# A nanobody against the protease Prp, swap by swap

The target is the ribosomal processing cysteine protease Prp from Bacillota.

Target sequence: MIKIKIVRNSEQSMVEFSVTGHANTGPHGQDIVCAGISALTQTAVLGLDRHLGTKIHLDIASGNLKMCLLDNPDPLTDAVLETMLIGLTEIAKINPQSVRISEHRR

Starting nanobody, numbered sequentially along the chain: EVQLVESGGGVVQPGGSLRLSCAASGFTLDPSFNYWYRQAAGIERELIASIMSSGTTVYVDSVKGRFTISRDNSENTMYLQMNSLRAEDTGLYYCAAKQLAFSSPFGFVSYWGQGTLVTVSS

Computed backbone of the complex, before any changes:
């Protein structure tokens, strides 16, 4: 089970996300789901860091990726992160036994 | 061949300072994500400092105000300036660089140095 945690502030902007765990679809199916999630989450991180220059904290370990905004969110960070979430949500809809998204409030 | 090599470790008195270096070869530190970890005896390796490709730095509370991570892209080297050293800072210090790699789980490849020993003796 891949678990995706979304954290929003009081204004409903995403300020943190994390990805943990492994897909249960076996080696063949696991590669596709993990690859999709990795592409979406890492592209969002690179967009925030390299394109927008947003101050972030990034914690990467085996089977765990966590990104936290260090500055207040703005319309550009919202666009990057909400687009990422749209893609993750579509992957989770097709793979309900392998991917779970949860939302939390600050 | 890809390599990270730490140096600058040694024996120092409490309150002293050390500057650790981490030289990269076979790749460039910018635009990778760069980290310092430490490992005390009997404890798991812990992240203590990070620097993003944007230049943003983050520290754990136990080293804030005492340690400074920096990167010199012209020398392809990152540094950890350690001031006001304490006995609790004794351990092996590792540098790491993490790069995007869509061929691995979660899409990052991690490169690690071999570690440099810091001993703070009272």
């Amino acid at each position: 089970m891949i678990k995706i945690k979304i954290v929003r502030n009081s204004e409903q902007s995403m300020v943190e996300f994390s990805v943990t765990g492994h897909a249960n679809t076996g080696p063949h199916g696991q590669d596709i789901v993990c690859a999709g999630i990795s592409a979406l989450t890492q592209t969002a991180v690179l967009g925030l860091d390299r394109h927008l220059g947003t101050k972030i904290h990034l914690d990467i370990a085996s089977g765990n990726l966590k990104m936290c905004l260090l500055d207040n969110p703005d319309p550009l960070t919202d666009a990057v992160l909400e687009t990422m979430l749209i893609g993750l949500t579509e992957i989770a809809k097709i793979n309900p036994q392998s991917v779970r998204i949860s939302e939390h409030r600050r | 061949e890809v390599q990270l090599v730490e140096s600058g470790g040694g024996v120092v008195q409490p309150g002293g300072s050390l500057r650790l270096s981490c030289a990269a070869s076979g790749f460039t530190l910018d635009p990778s994500f760069n980290y310092w970890y430490r490992q005390a005896a009997g404890i798991e390796r812990e992240l203590i400092a990070s620097i993003m490709s944007s230049g943003t730095t983050v520290y754990v509370d136990s080293v804030k105000g005492r340690f400074t991570i920096s990167r010199d892209n012209s020398e392809n080297t990152m540094y950890l300036q350690m001031n006001s050293l304490r006995a609790e800072d004794t351990g092996l210090y590792y540098c790491a660089a993490k790069q995007l790699a869509f061929s691995s789980p979660f899409g990052f490849v991690s490169y690690w140095g071999q570690g440099t020993l810091v001993t703070v003796s009272s």

Nothing here is measured in a laboratory: the structures are predicted, and each effect is judged by a computed score for the interface.

## Step 1: F102Y + P105L

The starting nanobody is the first template, the best design so far on which swaps are made. In its CDR3, F102 rests on target A39, and P105 grazes target S38.

The variant ranks lower than the template and has no reliable predicted pose. The added hydroxyl or the loss of proline's rigidity may disturb the loop, but the two cannot be separated.

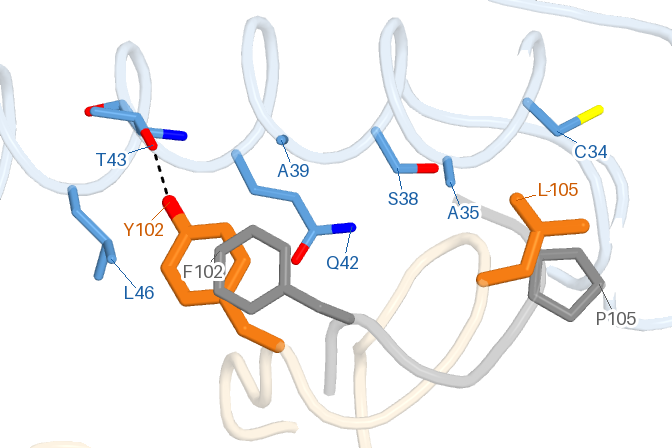
F102Y + P105L near target S38, A39 and Q42, with old side chains in gray, new ones in orange and target residues in blue. Dashes in these pictures mark polar contacts in a single prediction; some don't hold up in repeat predictions, and the text doesn't count them.

## Step 2: S53R + F106K

In CDR2, S53 hydrogen-bonds to target D49 through both backbone and side chain. In CDR3, F106 lies against target V19 and G63.

This pair is computed to be unfavorable, and the binder cannot be placed with confidence. Arginine might be repelled by target R50, next to D49, while lysine would bring a charge to the nonpolar V19.

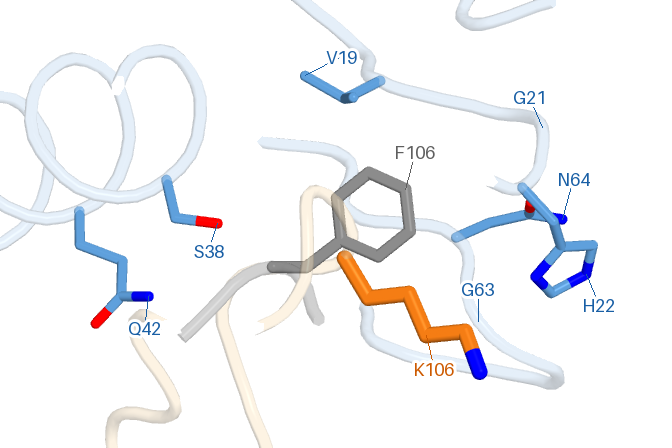
F106K beside target V19, H22 and G63.

## Step 3: M52L + S53I

Both swaps fall in CDR2, where M52 touches target I56 and S53 bonds to target D49.

The result is superior by the score and becomes the template. Binder L52 now leans on target D49. Binder I53 gives up the hydroxyl bond but keeps the backbone one, and it meets target R50. The serine hydroxyl thus seems dispensable, and branched side chains may suit the aliphatic stems of these charged helix residues.

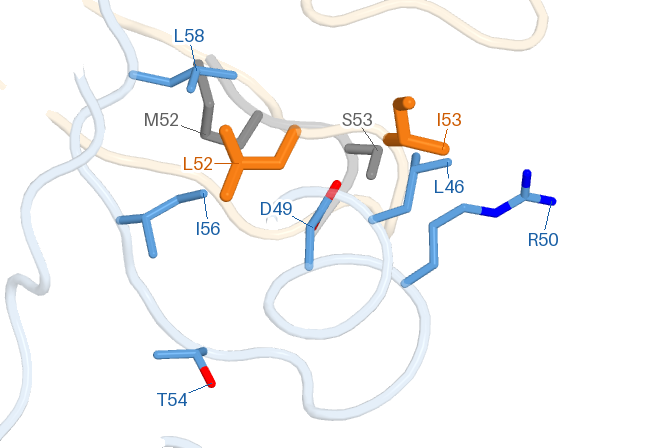
M52L + S53I among target D49, R50 and I56.

## Step 4: L52R + S54N + T56W

Binder L52 and S54 both contact target D49, the serine through backbone and side-chain hydrogen bonds. Binder T56 sits against target K55.

Together the swaps are expected to reduce affinity greatly. No dependable pose emerges, but all three side chains grow, so crowding around target D49 is plausible.

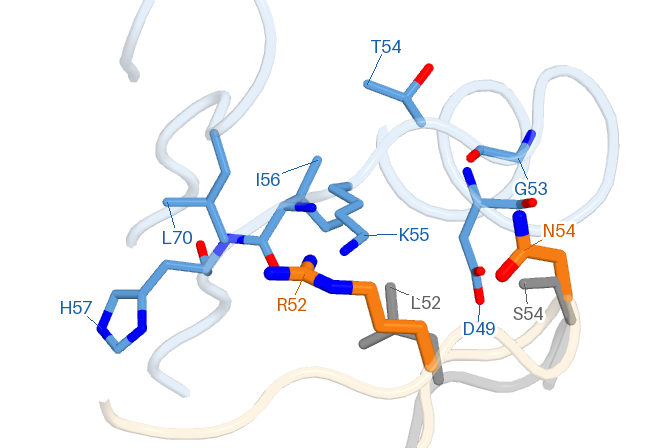
L52R + S54N laid onto the template's pose, near target D49, K55 and I56.

## Step 5: T56V + K98V + F102S + F106N

Binder T56 touches target K55, and K98 bonds to the backbone of target I60. Two CDR3 rings are also replaced: F102, on target A39 and Q42, and F106, on target I2, V19, G21, H22 and G63.

The ranking is essentially unchanged, and the template stays. The valines keep their predecessors' packing partners, while S102 makes no lasting contact. Binder N106 bonds to the backbone of target G63, and the backbones of N106 and G107 bond to target S38. New polar contacts may offset the lost aromatic packing.

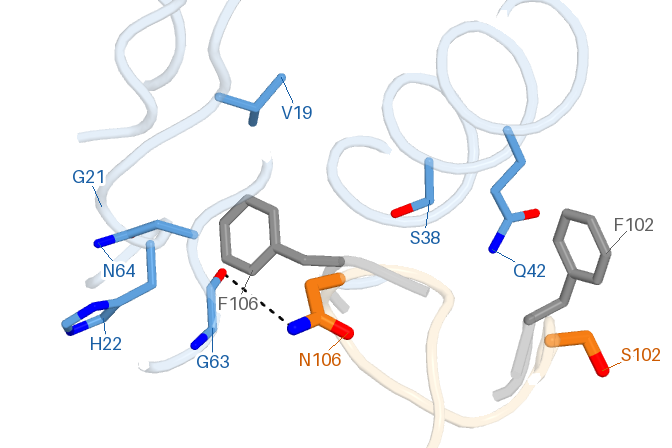
F102S + F106N with target S38, Q42 and G63.

## Step 6: T56E + P105M

In the template, T56 lies beside target K55, and P105 rests on target C34.

The variant is far inferior by the score, with no trustworthy pose. Any attraction between glutamate and target K55 is apparently insufficient. As in step 1, removing the proline may unsettle CDR3, though neither step isolates it.

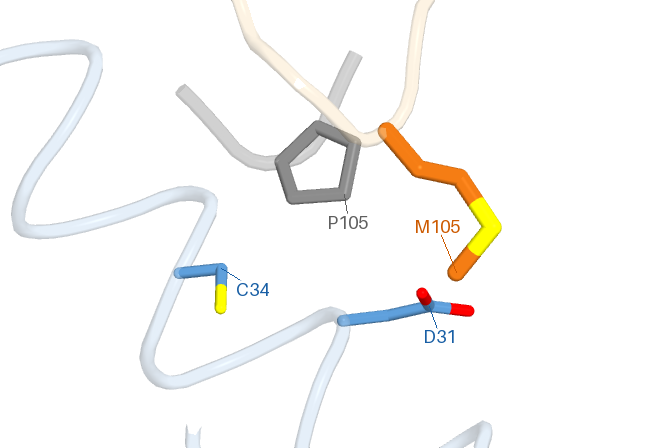
P105M overlaid on the template's pose, near target D31 and C34.

## Step 7: I53R + V58N

Binder I53 contacts target R50 while its backbone bonds to target D49. Further along CDR2, V58 touches target L70.

This design ranks far lower, and its placement is uncertain. Arginine at 53 again accompanies a loss, consistent with repulsion from target R50, although losing the nonpolar valine could contribute.

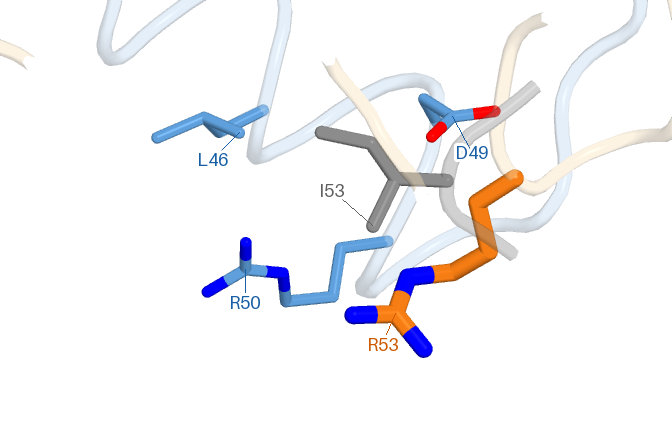
I53R next to target L46, D49 and R50.

## Step 8: S54K + A101Y + F102Q + G107T

Binder S54 bonds to target D49. The other three residues surround target Q42: A101 brushes it, F102 covers it along with target A39, and G107 bonds to it through the backbone.

The combination is computed to be strongly unfavorable and yields no credible complex. Lysine cannot reproduce serine's compact hydroxyl bond, and threonine may resist a backbone conformation that glycine allows, so both regions could suffer.

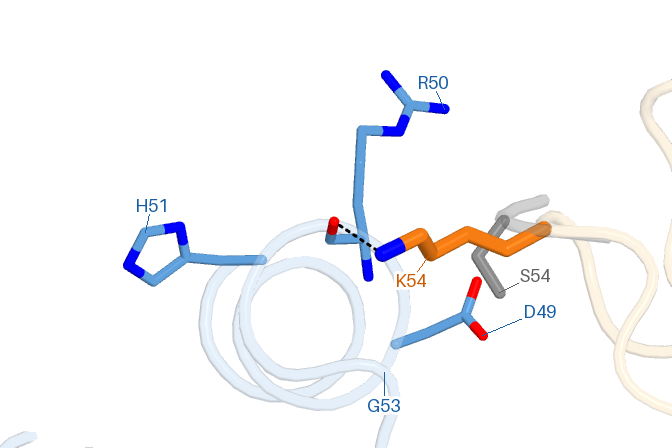
S54K facing target D49, R50 and G53.

## Step 9: S54V + T56R + L100T + S104K

In CDR2, S54 and T56 engage target D49 and K55, respectively. In CDR3, L100 lies across target Q42 and L46, and S104 skims target S38.

These swaps are expected to reduce affinity sharply. Without a reliable pose, the causes are conjecture: valine lacks the hydroxyl, arginine puts a positive charge near target K55, and threonine offers less nonpolar surface to target L46.

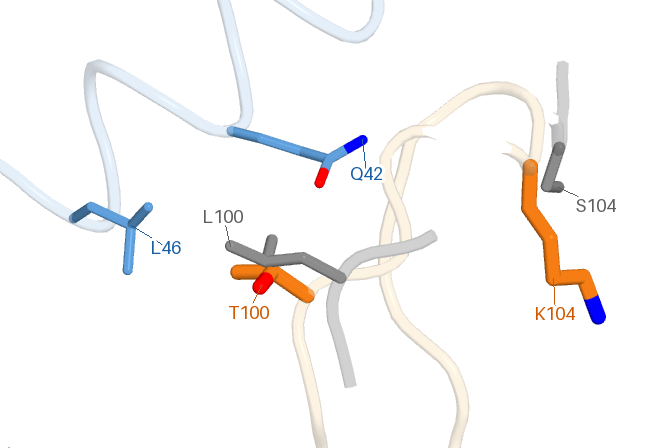
L100T + S104K with target Q42 and L46.

## Step 10: D30S + K98V + S104A + F106N

Binder D30 has no steady contact, and S104 only just reaches target S38. Binder K98 bonds to the backbone of target I60, while F106 occupies the patch around target V19, H22 and G63.

The variant ranks higher, and all four swaps enter the template. Binder V98 packs against target I60 and A61, and the N106 backbone bonds to target S38 and Q42. Neither S30 nor A104 holds a contact. Binder Y35 and Y37 reach target A61, and Y37 bonds to target D59, while binder P105 leaves target C34.

The compact valine may let the target settle nearer the tyrosines. However, K98V and F106N also appear in the neutral step 5, so the accompanying swaps evidently matter.

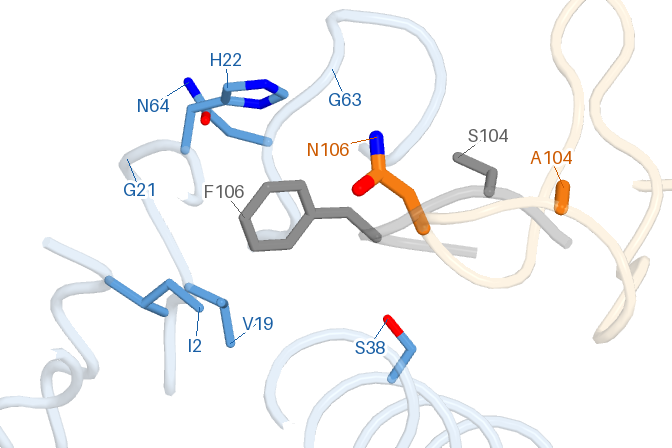
S104A + F106N near target V19, S38 and G63.

## Step 11: L52F + S54R

Binder L52 now nestles among target D49, I56 and L58, and S54 retains its bonds to D49.

By the score, the pair is far inferior. The prediction settles on no clear pose. As in step 4, larger residues may crowd this site while removing the serine's hydroxyl bond.

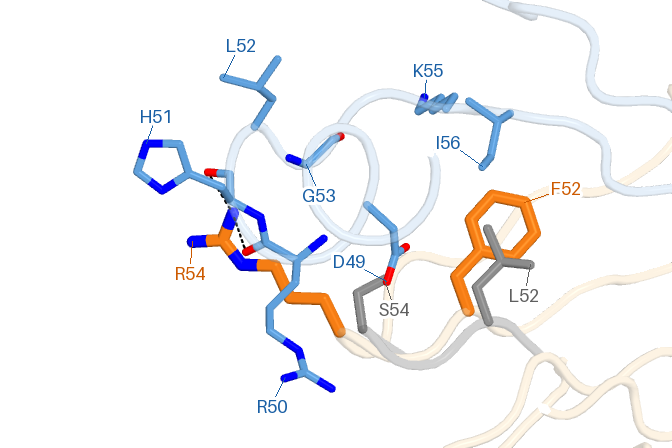
L52F + S54R around target D49, R50 and I56.

## Step 12: V58N + A104E + N106Q + V109S

Binder V58 touches target L70, and the N106 backbone bonds to target S38 and Q42. Binder A104 and V109 lack steady partners.

The design ranks about level with the template, which is retained. In a shifted pose, N58 meets target K55 and L70, the E104 backbone bonds to target S38, Q106 rests on target G63 and L65, and S109 grazes target I60. Binder Y35 and Y37 gain contacts with target H57 while losing others, and these exchanges seem to balance. Tolerance of V58N here points toward I53R as the liability in step 7.

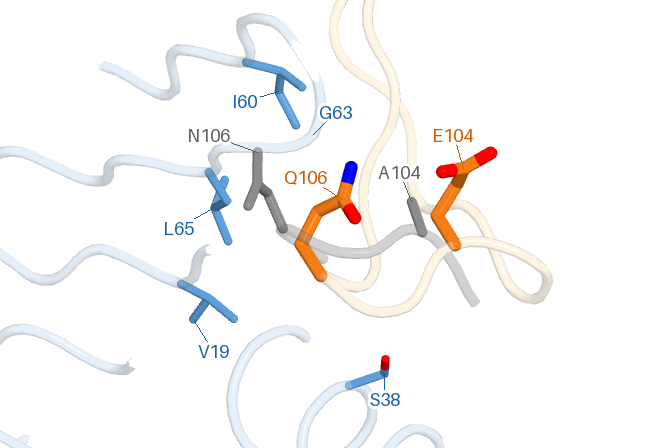
A104E + N106Q near target S38, G63 and L65, with the old binder laid onto the new pose.

## Step 13: L52Y + L100W

Two binder leucines become aromatic: L52, against target D49, I56 and L58, and L100, against target Q42 and L46.

The change is computed to be highly unfavorable. Yet both residues keep their partners, Y52 adds bonds to the backbone of target I56 and L58, and W100 adds one to target Q42. The contacts do not explain the loss, though strain from the larger rings is possible.

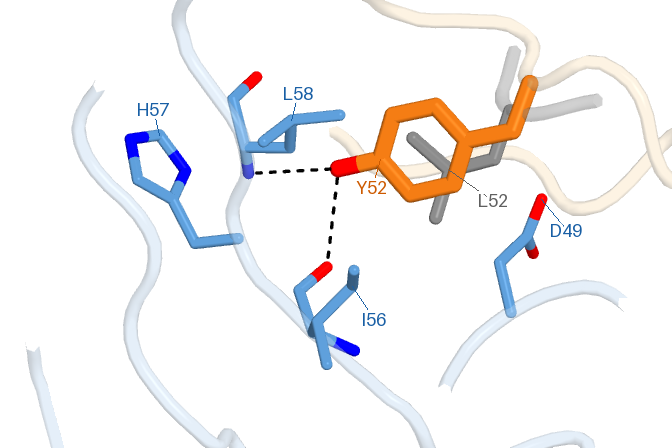
L52Y against target D49, I56 and L58.

## Step 14: V58L + V98D

Binder V58 contacts target L70, while V98 sits on target I60 and A61.

The variant ranks much lower. The new leucine touches target K55 instead, and D98 keeps only target I60. Binder F33 loses target I60, and Y35 loses both target A61 and its bond to the backbone of target L58. A carboxylate on this nonpolar patch is the likelier culprit, since it would shed water without gaining a charged partner.

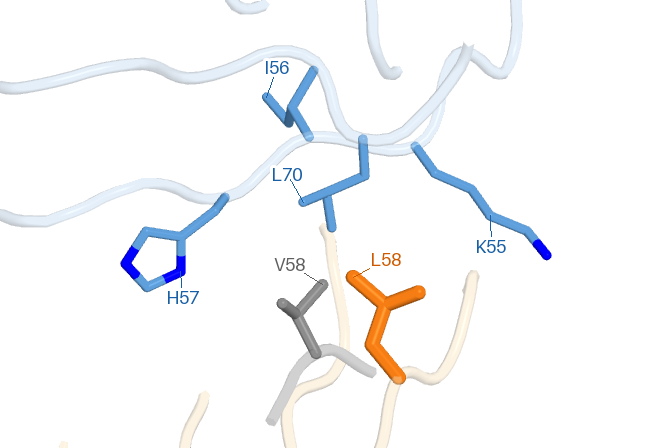
V58L near target K55 and L70.

## Step 15: L52Y + I53R

Binder L52 packs among target D49, I56 and L58, and the neighboring I53 backbone bonds to D49.

This pairing is expected to reduce affinity substantially, and no pose is convincing. Each swap has appeared in other losing designs, which strengthens the suspicion against rings at 52 and arginine at 53 without isolating either.

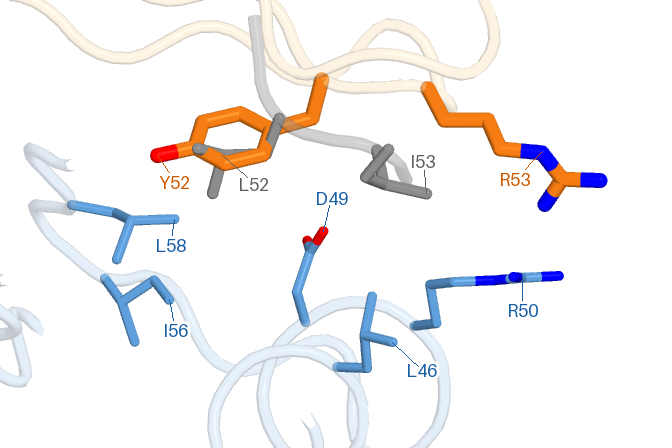
L52Y + I53R placed on the template's pose, beside target D49, R50 and I56.

## Step 16: Y35R + L52S + T56K + S110T

In CDR1, Y35 bonds to the backbone of target L58 and touches target A61, which binder S110 also brushes. Binder L52 spans target D49, I56 and L58, and T56 meets target K55.

The outcome is markedly inferior by the score. The pose shifts, with R35 keeping the backbone bond, S52 bonding to target D49, K56 moving to target G53 and T110 skimming target I60. Binder Y37 loses target D59 and A61. Polar contacts apparently fail to replace the packing of tyrosine and leucine.

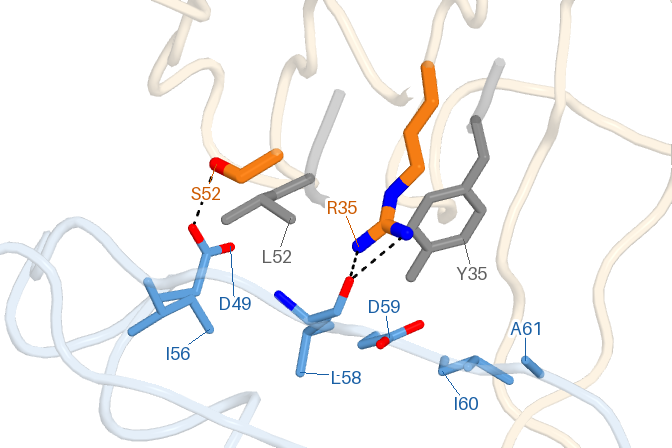
Y35R + L52S with target D49, L58 and A61.

## Step 17: S54R + A96D

Binder S54 holds target D49 through backbone and hydroxyl, whereas A96 scarcely touches target A61.

The swaps are computed to be unfavorable. In an altered pose, R54 keeps the backbone bond and lies along target D49, R50 and G53, but its side chain forms no hydrogen bond to D49. Binder D96 only grazes target L58. The lost hydroxyl bond, or a poorly accommodated charge at 96, may account for the decline.

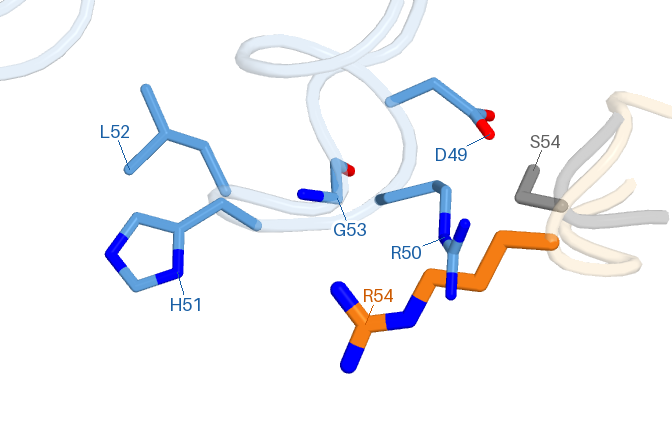
S54R alongside target D49, R50 and G53.

## Step 18: P31D + V58Y + S110A

In the template, P31 has no stable contact, V58 touches target L70, and S110 lightly meets target A61.

This set is expected to enhance affinity and becomes the template. The pose shifts, with Y58 spanning target K55 and L70 and A110 resting on target I60; binder D31 has no steady partner. Binder F33 trades target I60 for D49. Binder Y35 leaves target A61 for H57 and adds a bond to the backbone of target I56, while Y37 loses its bond to target D59. Broader packing at 58 and a nonpolar residue at 110 may support this seating, but no single swap can be credited.

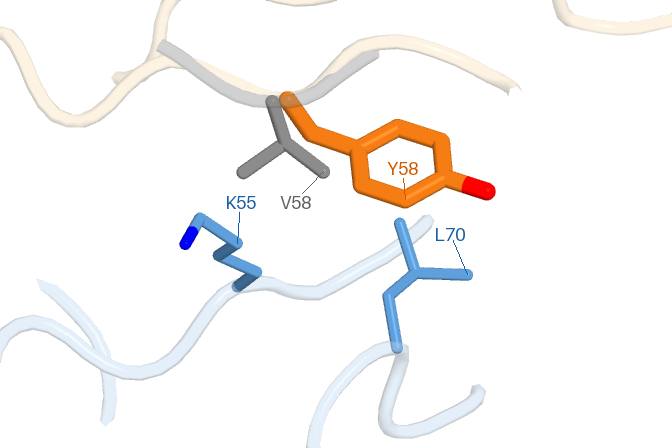
V58Y with target K55 and L70, the old binder superposed on the new pose.

## The resulting design

The design from step 18 is the best overall and ranks far higher than the start, with a confidently predicted interface. It carries D30S + P31D + M52L + S53I + V58Y + K98V + S104A + F106N + S110A.

Final sequence: EVQLVESGGGVVQPGGSLRLSCAASGFTLSDSFNYWYRQAAGIERELIASILISGTTYYVDSVKGRFTISRDNSENTMYLQMNSLRAEDTGLYYCAAVQLAFSAPNGFVAYWGQGTLVTVSS

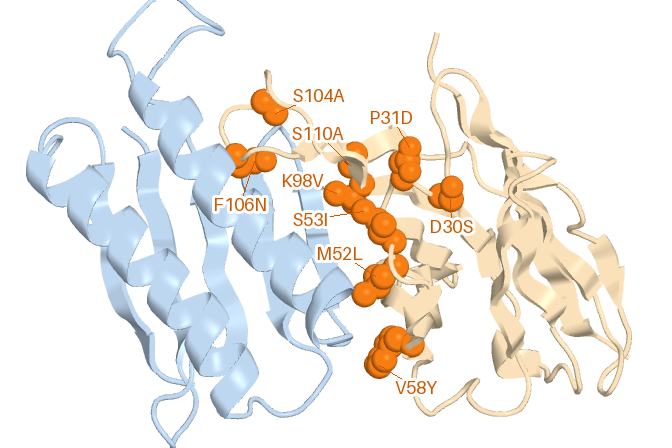
The whole final complex, with the target in pale blue, the binder in pale orange and side chains that differ from the start as orange spheres.

## What Prp wants from a binder

Because the swaps come in groups, preferences at single positions are inferences. At target D49, the predictions favor a compact CDR2: leucine at 52, isoleucine at 53 and serine at 54, with the last two supplying backbone hydrogen bonds and the serine adding its hydroxyl.

Along target residues 55 to 60, they favor aromatic and small nonpolar side chains. Binder Y35 bonds to the strand's backbone, framework Y37 and L47 engage target H57, and Y58 covers target K55 and L70. Binder V98 and A110 meet target I60, while F33 and F108 bridge target V45 and L58.

On the helix from target S38 to L46, they favor leucine at binder position 100 and backbone hydrogen bonds from binder A104, P105, N106 and G107. Position 106 needs no ring, as a neutral amide serves.

The predictions argue against rings, arginine or serine at binder position 52, arginine at 53, replacement of S54 and aspartate at 96 or 98. Designs that replace binder Y35, L100, P105 or G107, or put a charge or tryptophan at 56, also rank lower. Added bulk and extra hydrogen bonds appear useful only where the surrounding fit survives.